Interviewer: The target is reactive intermediate/imine deaminase: MKSIINTDKAPQPIGPYSQGIVADGGKLIFTAGQVGVNPATGDFVAGGIKEQVQQALENLKAVLEAGGGSLADVVKTTVFLKDLNDFAALNEVFALYFTQRQPARSAIQAARLPKDALVEIEAIAVV

The starting antibody Fv, numbered sequentially along each chain, is: VH: QITLKESGPTLVKPTQTLTLTCTFSGFDLEKDFLNFSWIRQPPGKALEWLALIADFQEPQNNPSLKSRLTVTKDTSKNQVVLTMTNMDPVDTATYYCARWILKDSKAYWGQGTLVTVSS VL: DIQMTQSPSSLSTSVGDRVTITCRASQGVSKHVAWYQQKPGKAPKLLIYEASRLASGVASRFSGSGSGTDFTFTISSLQPEDVATYFCQQLYKLPTTFGQGTKLEIK

All structures and binding effects here are computed, not measured.

The first mutant is heavy-chain N35->K, in CDR-H1, where the asparagine rests against target G42. Would it be preferred over the starting design?

Designer: No, the starting design is predicted to bind better. The mutant has no reliable modelled position on the target. Contact with a glycine means approaching the backbone closely, so a long, charged lysine may not fit.

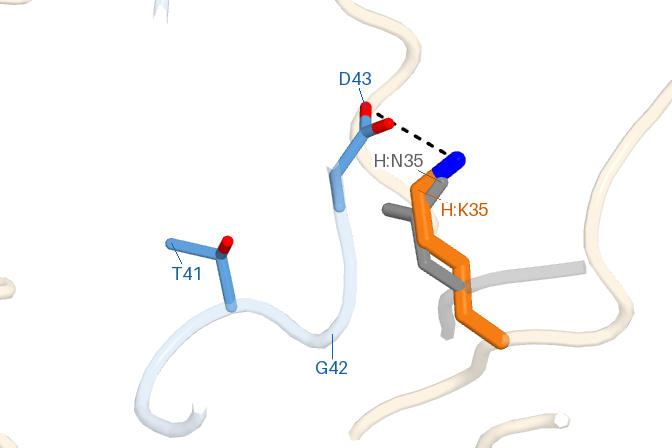
Heavy-chain N35->K near target T41, G42 and D43, with the old side chain gray, the new one orange and target residues blue. Only one of the repeated predictions is pictured each time, with dashes for its possible hydrogen bonds; the text follows the consensus of the predictions, so the two can differ.

Interviewer: In CDR-H3, heavy-chain L102 hydrogen-bonds through its backbone to target D43. Would L102->K compromise the binder's hold?

Designer: Yes, the predicted hold weakens, and the binding arrangement becomes uncertain. A nearby aspartate is apparently not enough to make lysine suit this spot.

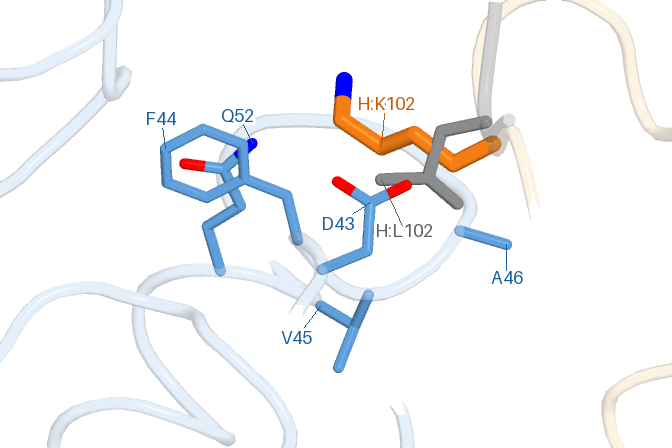
Heavy-chain L102->K beside target D43, F44, V45 and A46.

Interviewer: Back at the asparagine against target G42, should heavy-chain N35->Y go into affinity maturation?

Designer: No, it is predicted to undermine binding. No dependable picture of the complex emerges, but a bulky ring could crowd the target backbone.

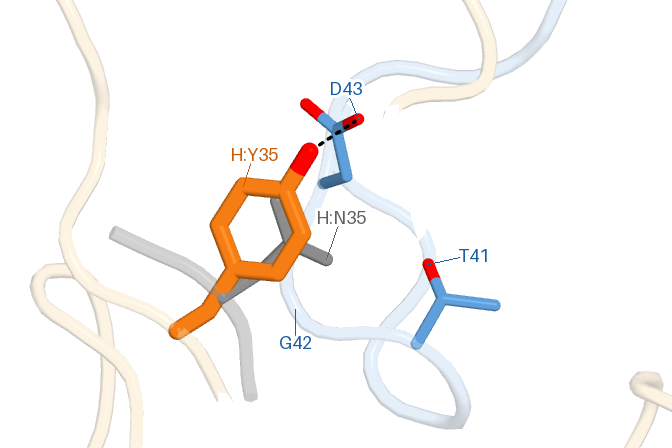
Heavy-chain N35->Y beside target T41, G42 and D43.

Interviewer: Heavy-chain N35->D alters that same contact with target G42. Does binding go up, down or stay flat?

Designer: Down, in the prediction, again without a trustworthy placement. Aspartate is about the size of asparagine, so bulk cannot explain all three results, and its charge may repel target D43. The position seems to favor something both small and neutral.

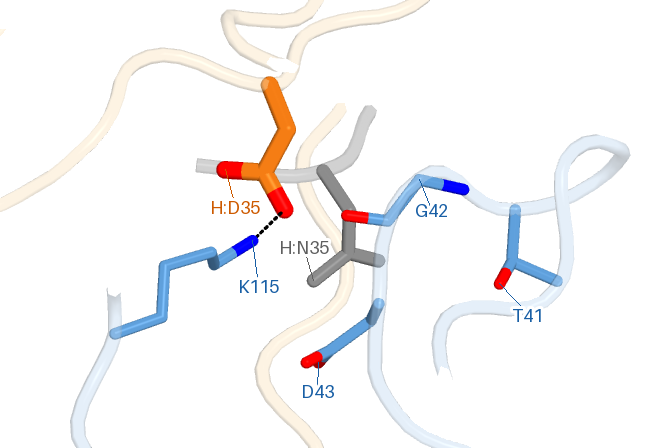
Heavy-chain N35->D with target T41, G42, D43 and K115.

Interviewer: Heavy-chain W100, in CDR-H3, only grazes target T41 and D43. How would binding shift with W100->E?

Designer: It is expected to weaken, and the new contacts are too uncertain to describe. Glutamate removes a large ring that may support the loop and brings negative charge near target D43. Either could matter.

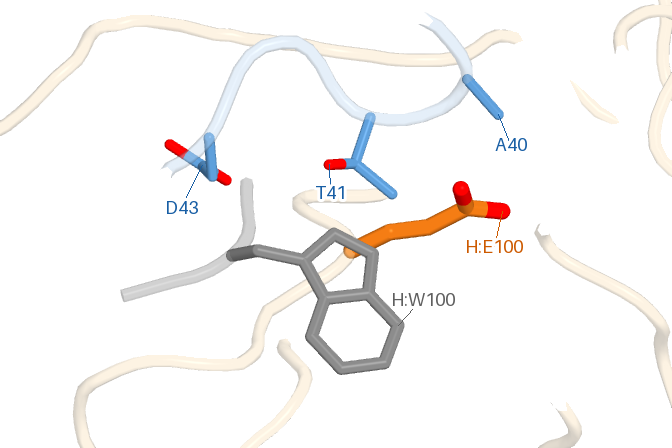
Heavy-chain W100->E near target A40, T41 and D43.

Interviewer: Light-chain H32, in CDR-L1, lightly touches target N38, V45 and Q55. Does the H32->Y mutant retain less affinity than the running best?

Designer: No, predicted affinity is about the same, so histidine stays. Tyrosine still brushes target N38 and Q55. Elsewhere, hydrogen bonds appear between the heavy-chain L29 backbone and target K115, and between light-chain E50 and the target A46 backbone. Light-chain R53 trades its salt bridge with target E51 for contact with A46, and light-chain L94 leaves target P39. The gains and losses may cancel.

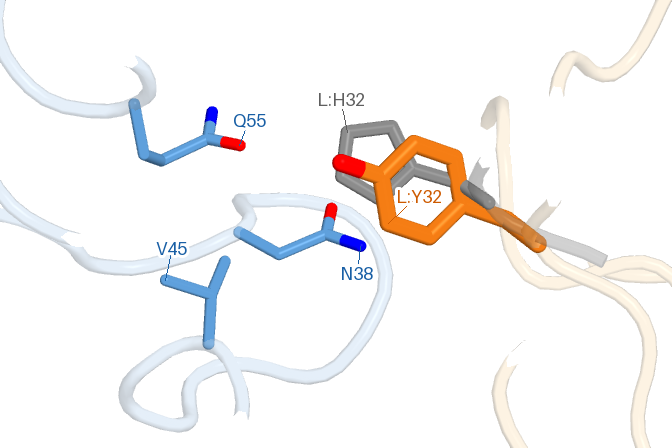
Light-chain H32->Y with target N38, V45 and Q55.

Interviewer: In CDR-L3, light-chain L91 lies against target T41, and its backbone hydrogen-bonds to target N38. Would L91->G be preferred over the running best?

Designer: No, the running best is predicted to bind better, and the mutant cannot be placed with confidence. Glycine removes the side chain that meets target T41, and its flexibility may also unsettle the backbone hydrogen bond.

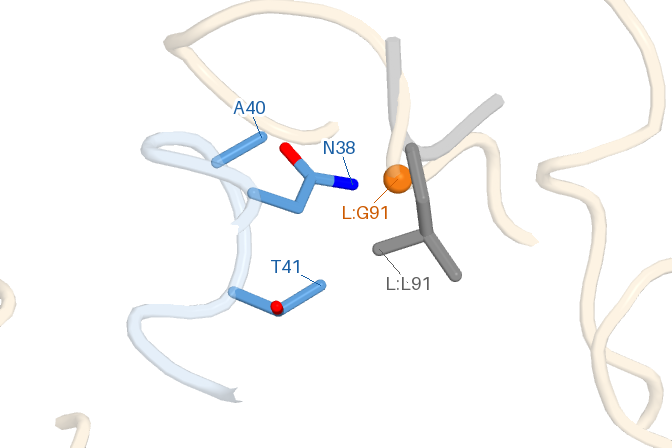
Light-chain L91->G beside target N38, A40 and T41.

Interviewer: Returning to the histidine that skims target N38, V45 and Q55, would light-chain H32->L compromise the hold?

Designer: Yes, the modelled hold loosens, with no clear binding arrangement. Since tyrosine is tolerated and leucine is not, this position may need a flat ring or a polar group facing the target's two amides.

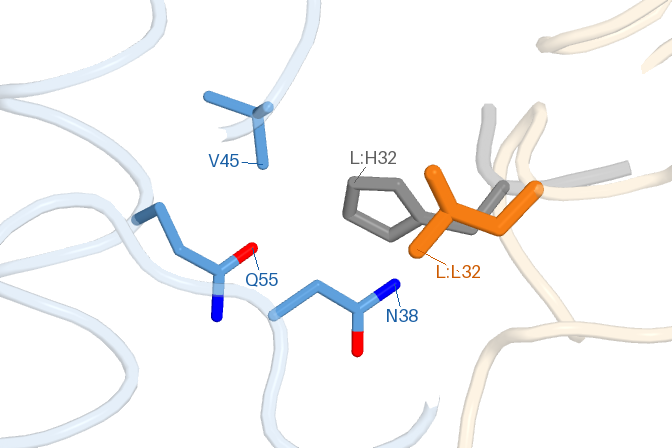
Light-chain H32->L with target N38, V45 and Q55.

Interviewer: Heavy-chain Q57, in CDR-H2, hydrogen-bonds to the backbone of target P39. Should Q57->S go into affinity maturation?

Designer: It is optional, as predicted binding seems unaffected, and glutamine stays. Serine makes no lasting target contact, and heavy-chain F56 loses target F44. However, the heavy-chain D32 backbone bonds to target K115, heavy-chain F33 reaches target V37, and heavy-chain K103 meets target F44, which may compensate.

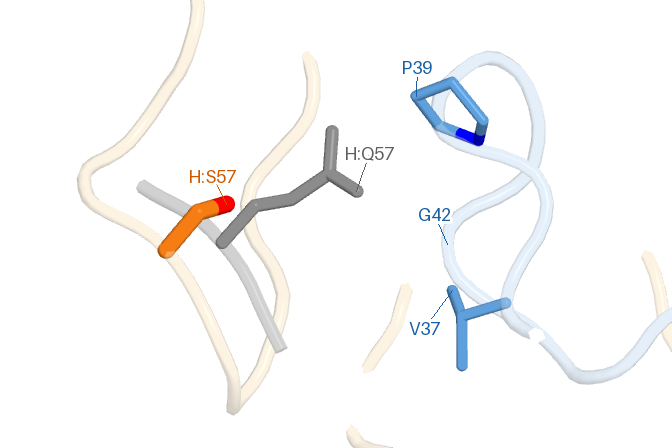
Heavy-chain Q57->S near target V37, P39 and G42.

Interviewer: Heavy-chain L102->T changes the leucine whose backbone bonds to target D43. Up, down or flat?

Designer: Up, by prediction, making this the running best. Threonine keeps the backbone bond, adds hydrogen bonds to target D43 and the backbone of F44, and nestles against F44 and A46. Heavy-chain W100 also settles against target D43, and light-chain R53 against target A46. A short side chain with a hydroxyl probably matches the polar groups of this target loop in a way that neither leucine nor lysine can.

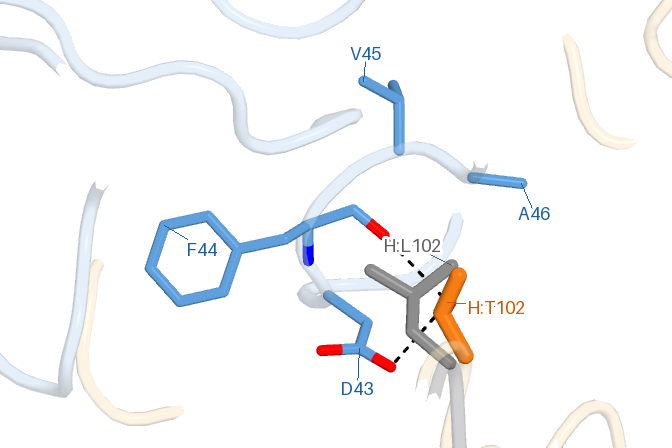
Heavy-chain L102->T beside target D43, F44, V45 and A46.

Interviewer: With that threonine carried forward, consider light-chain Y92 in CDR-L3, which has only faint contact with target N38 and A40. How would binding shift with Y92->S?

Designer: It is not expected to shift much, so tyrosine stays. Serine makes the same faint contacts, suggesting that the ring contributes little here.

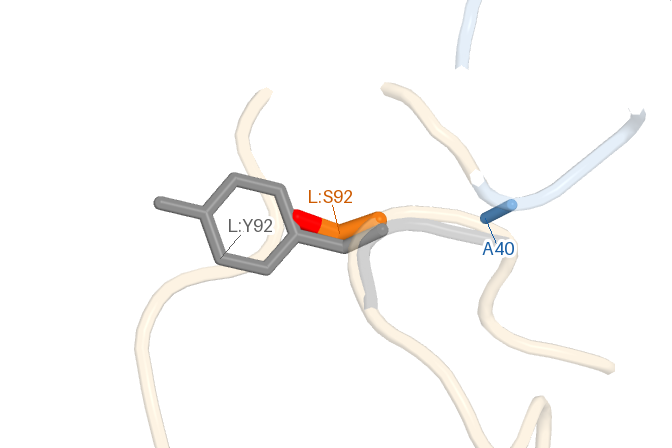
Light-chain Y92->S near target A40.

Interviewer: Heavy-chain F33, in CDR-H1, presses against target G42, D43 and K115. Does the F33->V mutant retain less affinity than the running best?

Designer: No, it is predicted to have more, and the edit is kept. Valine contacts target F44 and K115. The backbones of heavy-chain L29 and D32 gain hydrogen bonds to that lysine, although heavy-chain W100 eases away from target D43. The smaller side chain may let CDR-H1 close around the lysine.

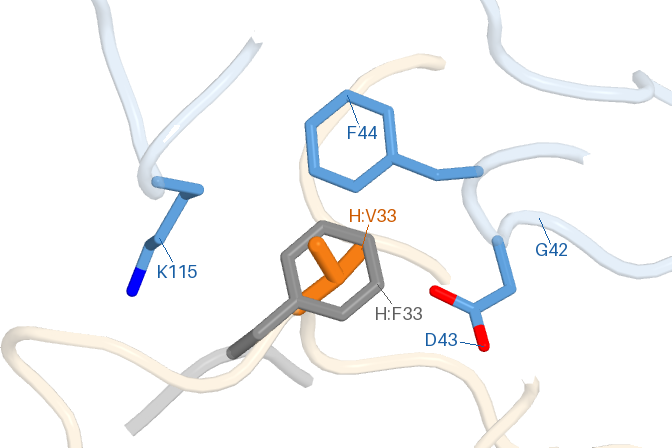
Heavy-chain F33->V with target G42, D43, F44 and K115.

Interviewer: In the same loop, heavy-chain K31 just reaches target K115. Would K31->T compromise the hold?

Designer: That is unlikely: the predicted hold stays about the same, and the edit is not adopted. Threonine only brushes target R112, K115 and D116, so the position is probably peripheral.

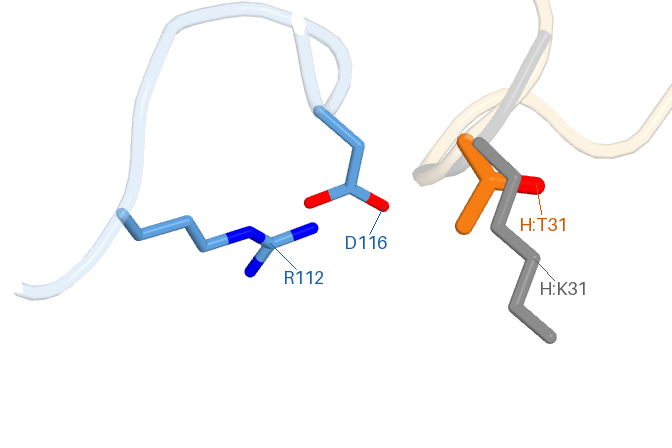
Heavy-chain K31->T near target R112 and D116.

Interviewer: Heavy-chain I101, in CDR-H3, makes glancing contact with target D43. Should I101->S go into affinity maturation?

Designer: Yes, it is predicted to boost binding and joins the running best. Serine itself still hardly touches target D43, but heavy-chain V33 and W100 now sit against that residue. Heavy-chain T102 firms up its contact with target F44 while losing its side-chain hydrogen bond to D43. The benefit looks indirect, perhaps because a smaller, polar residue lets its neighbors settle.

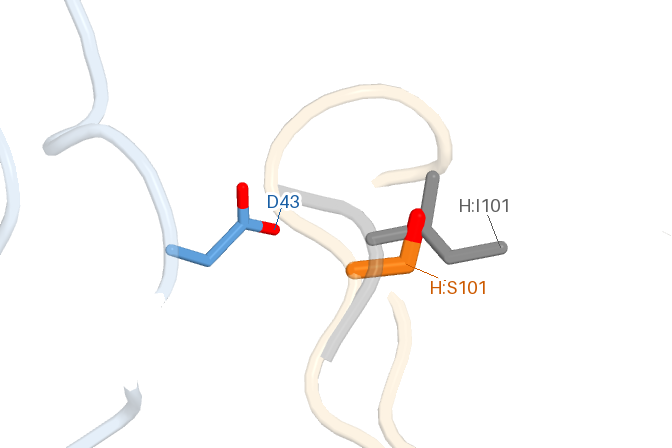
Heavy-chain I101->S beside target D43.

Interviewer: Heavy-chain W100 now lies against target T41 and D43. Is binding up, down or flat with W100->L?

Designer: Down, as computed. Leucine only grazes target T41, and heavy-chain T102 loses its hydrogen bonds to target D43 and F44, along with its packing against F44. New contacts from heavy-chain N35 to target D43 and from heavy-chain A54 to target G42 apparently cannot compensate. With glutamate also disfavored, I infer that the large ring holds CDR-H3 in position.

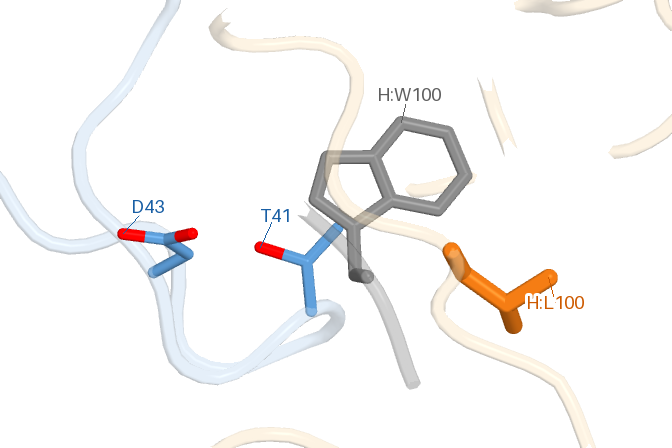
Heavy-chain W100->L beside target T41 and D43.

Interviewer: Heavy-chain D55, in CDR-H2, forms a salt bridge with target K115. How would binding shift with D55->Y?

Designer: It is predicted to strengthen, so this becomes the running best. Tyrosine lies against target K115 in place of the salt bridge. Lysine has a long hydrocarbon stem that a ring can cover, and its charged tip already has backbone partners in CDR-H1. That may make packing worth more than a charge pair, which must compete with water.

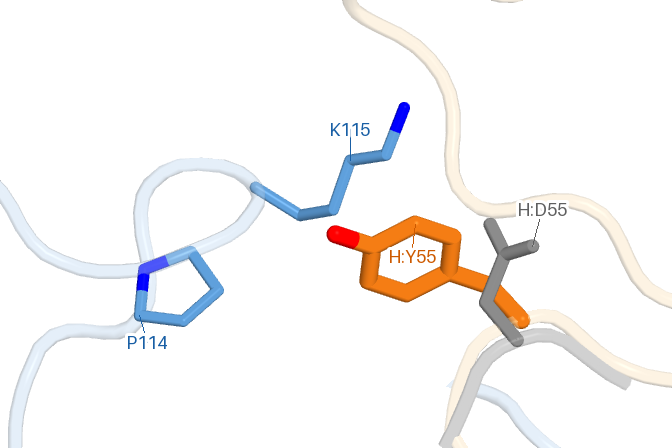
Heavy-chain D55->Y with target P114 and K115.

Interviewer: Next door, heavy-chain F56 contacts target V35, V37, F44, P114 and K115. Does the F56->V mutant retain less affinity than the running best?

Designer: Yes, it is predicted to retain far less. Valine has no persistent contact with the target, and heavy-chain V33 loses target D43. Although hydrophobic, valine is probably too short to reach into the nonpolar patch that phenylalanine fills.

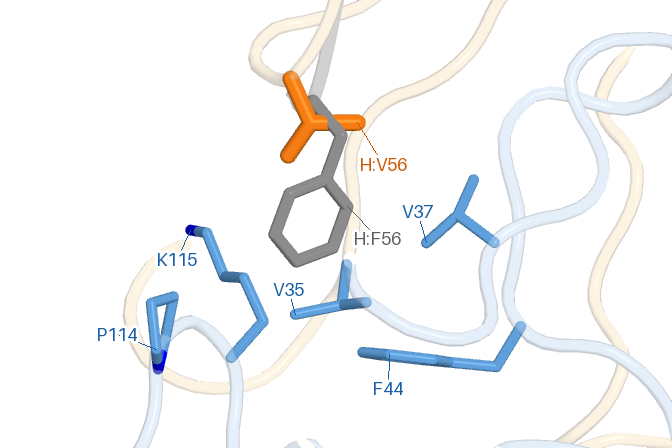
Heavy-chain F56->V with target V35, V37, F44, P114 and K115.

Interviewer: Which design comes out best overall?

Designer: The one carrying heavy-chain F33->V, D55->Y, I101->S and L102->T. It is predicted to bind far better than the start, with a confidently modelled interface.

Its sequence is: VH: QITLKESGPTLVKPTQTLTLTCTFSGFDLEKDVLNFSWIRQPPGKALEWLALIAYFQEPQNNPSLKSRLTVTKDTSKNQVVLTMTNMDPVDTATYYCARWSTKDSKAYWGQGTLVTVSS VL: DIQMTQSPSSLSTSVGDRVTITCRASQGVSKHVAWYQQKPGKAPKLLIYEASRLASGVASRFSGSGSGTDFTFTISSLQPEDVATYFCQQLYKLPTTFGQGTKLEIK

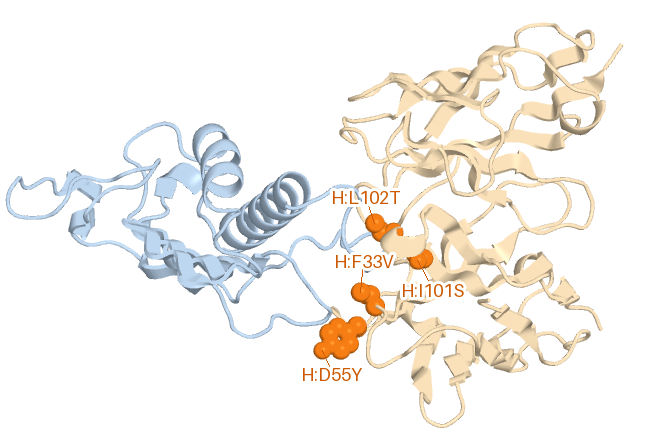
The whole final complex, with the target pale blue, the binder pale orange and the side chains that differ from the start as orange spheres.

Interviewer: What does this target want from a binder?

Designer: The predictions favor a large aromatic side chain at heavy-chain 56, filling the patch around target V35, V37, F44 and P114. They also favor surrounding target K115, with a tyrosine at heavy-chain 55, a compact valine at 33, and backbone hydrogen bonds from heavy-chain L29, E30 and D32.

Along the target loop from N38 to A46, they favor tryptophan at heavy-chain 100, followed by a small serine at 101 and a hydrogen-bonding threonine at 102. Heavy-chain 35 does best as a neutral asparagine against target G42, light-chain 91 as a leucine against target T41, and light-chain 32 as a polar ring. Heavy-chain 31 and 57 and light-chain 92 tolerate the small polar replacements tried.

The predictions argue against the charged replacements at heavy-chain 35, 100 and 102, even lysine near target D43. They also disfavor extra bulk at heavy-chain 35, leucine at light-chain 32, and shrinking light-chain L91, heavy-chain W100 or, above all, heavy-chain F56.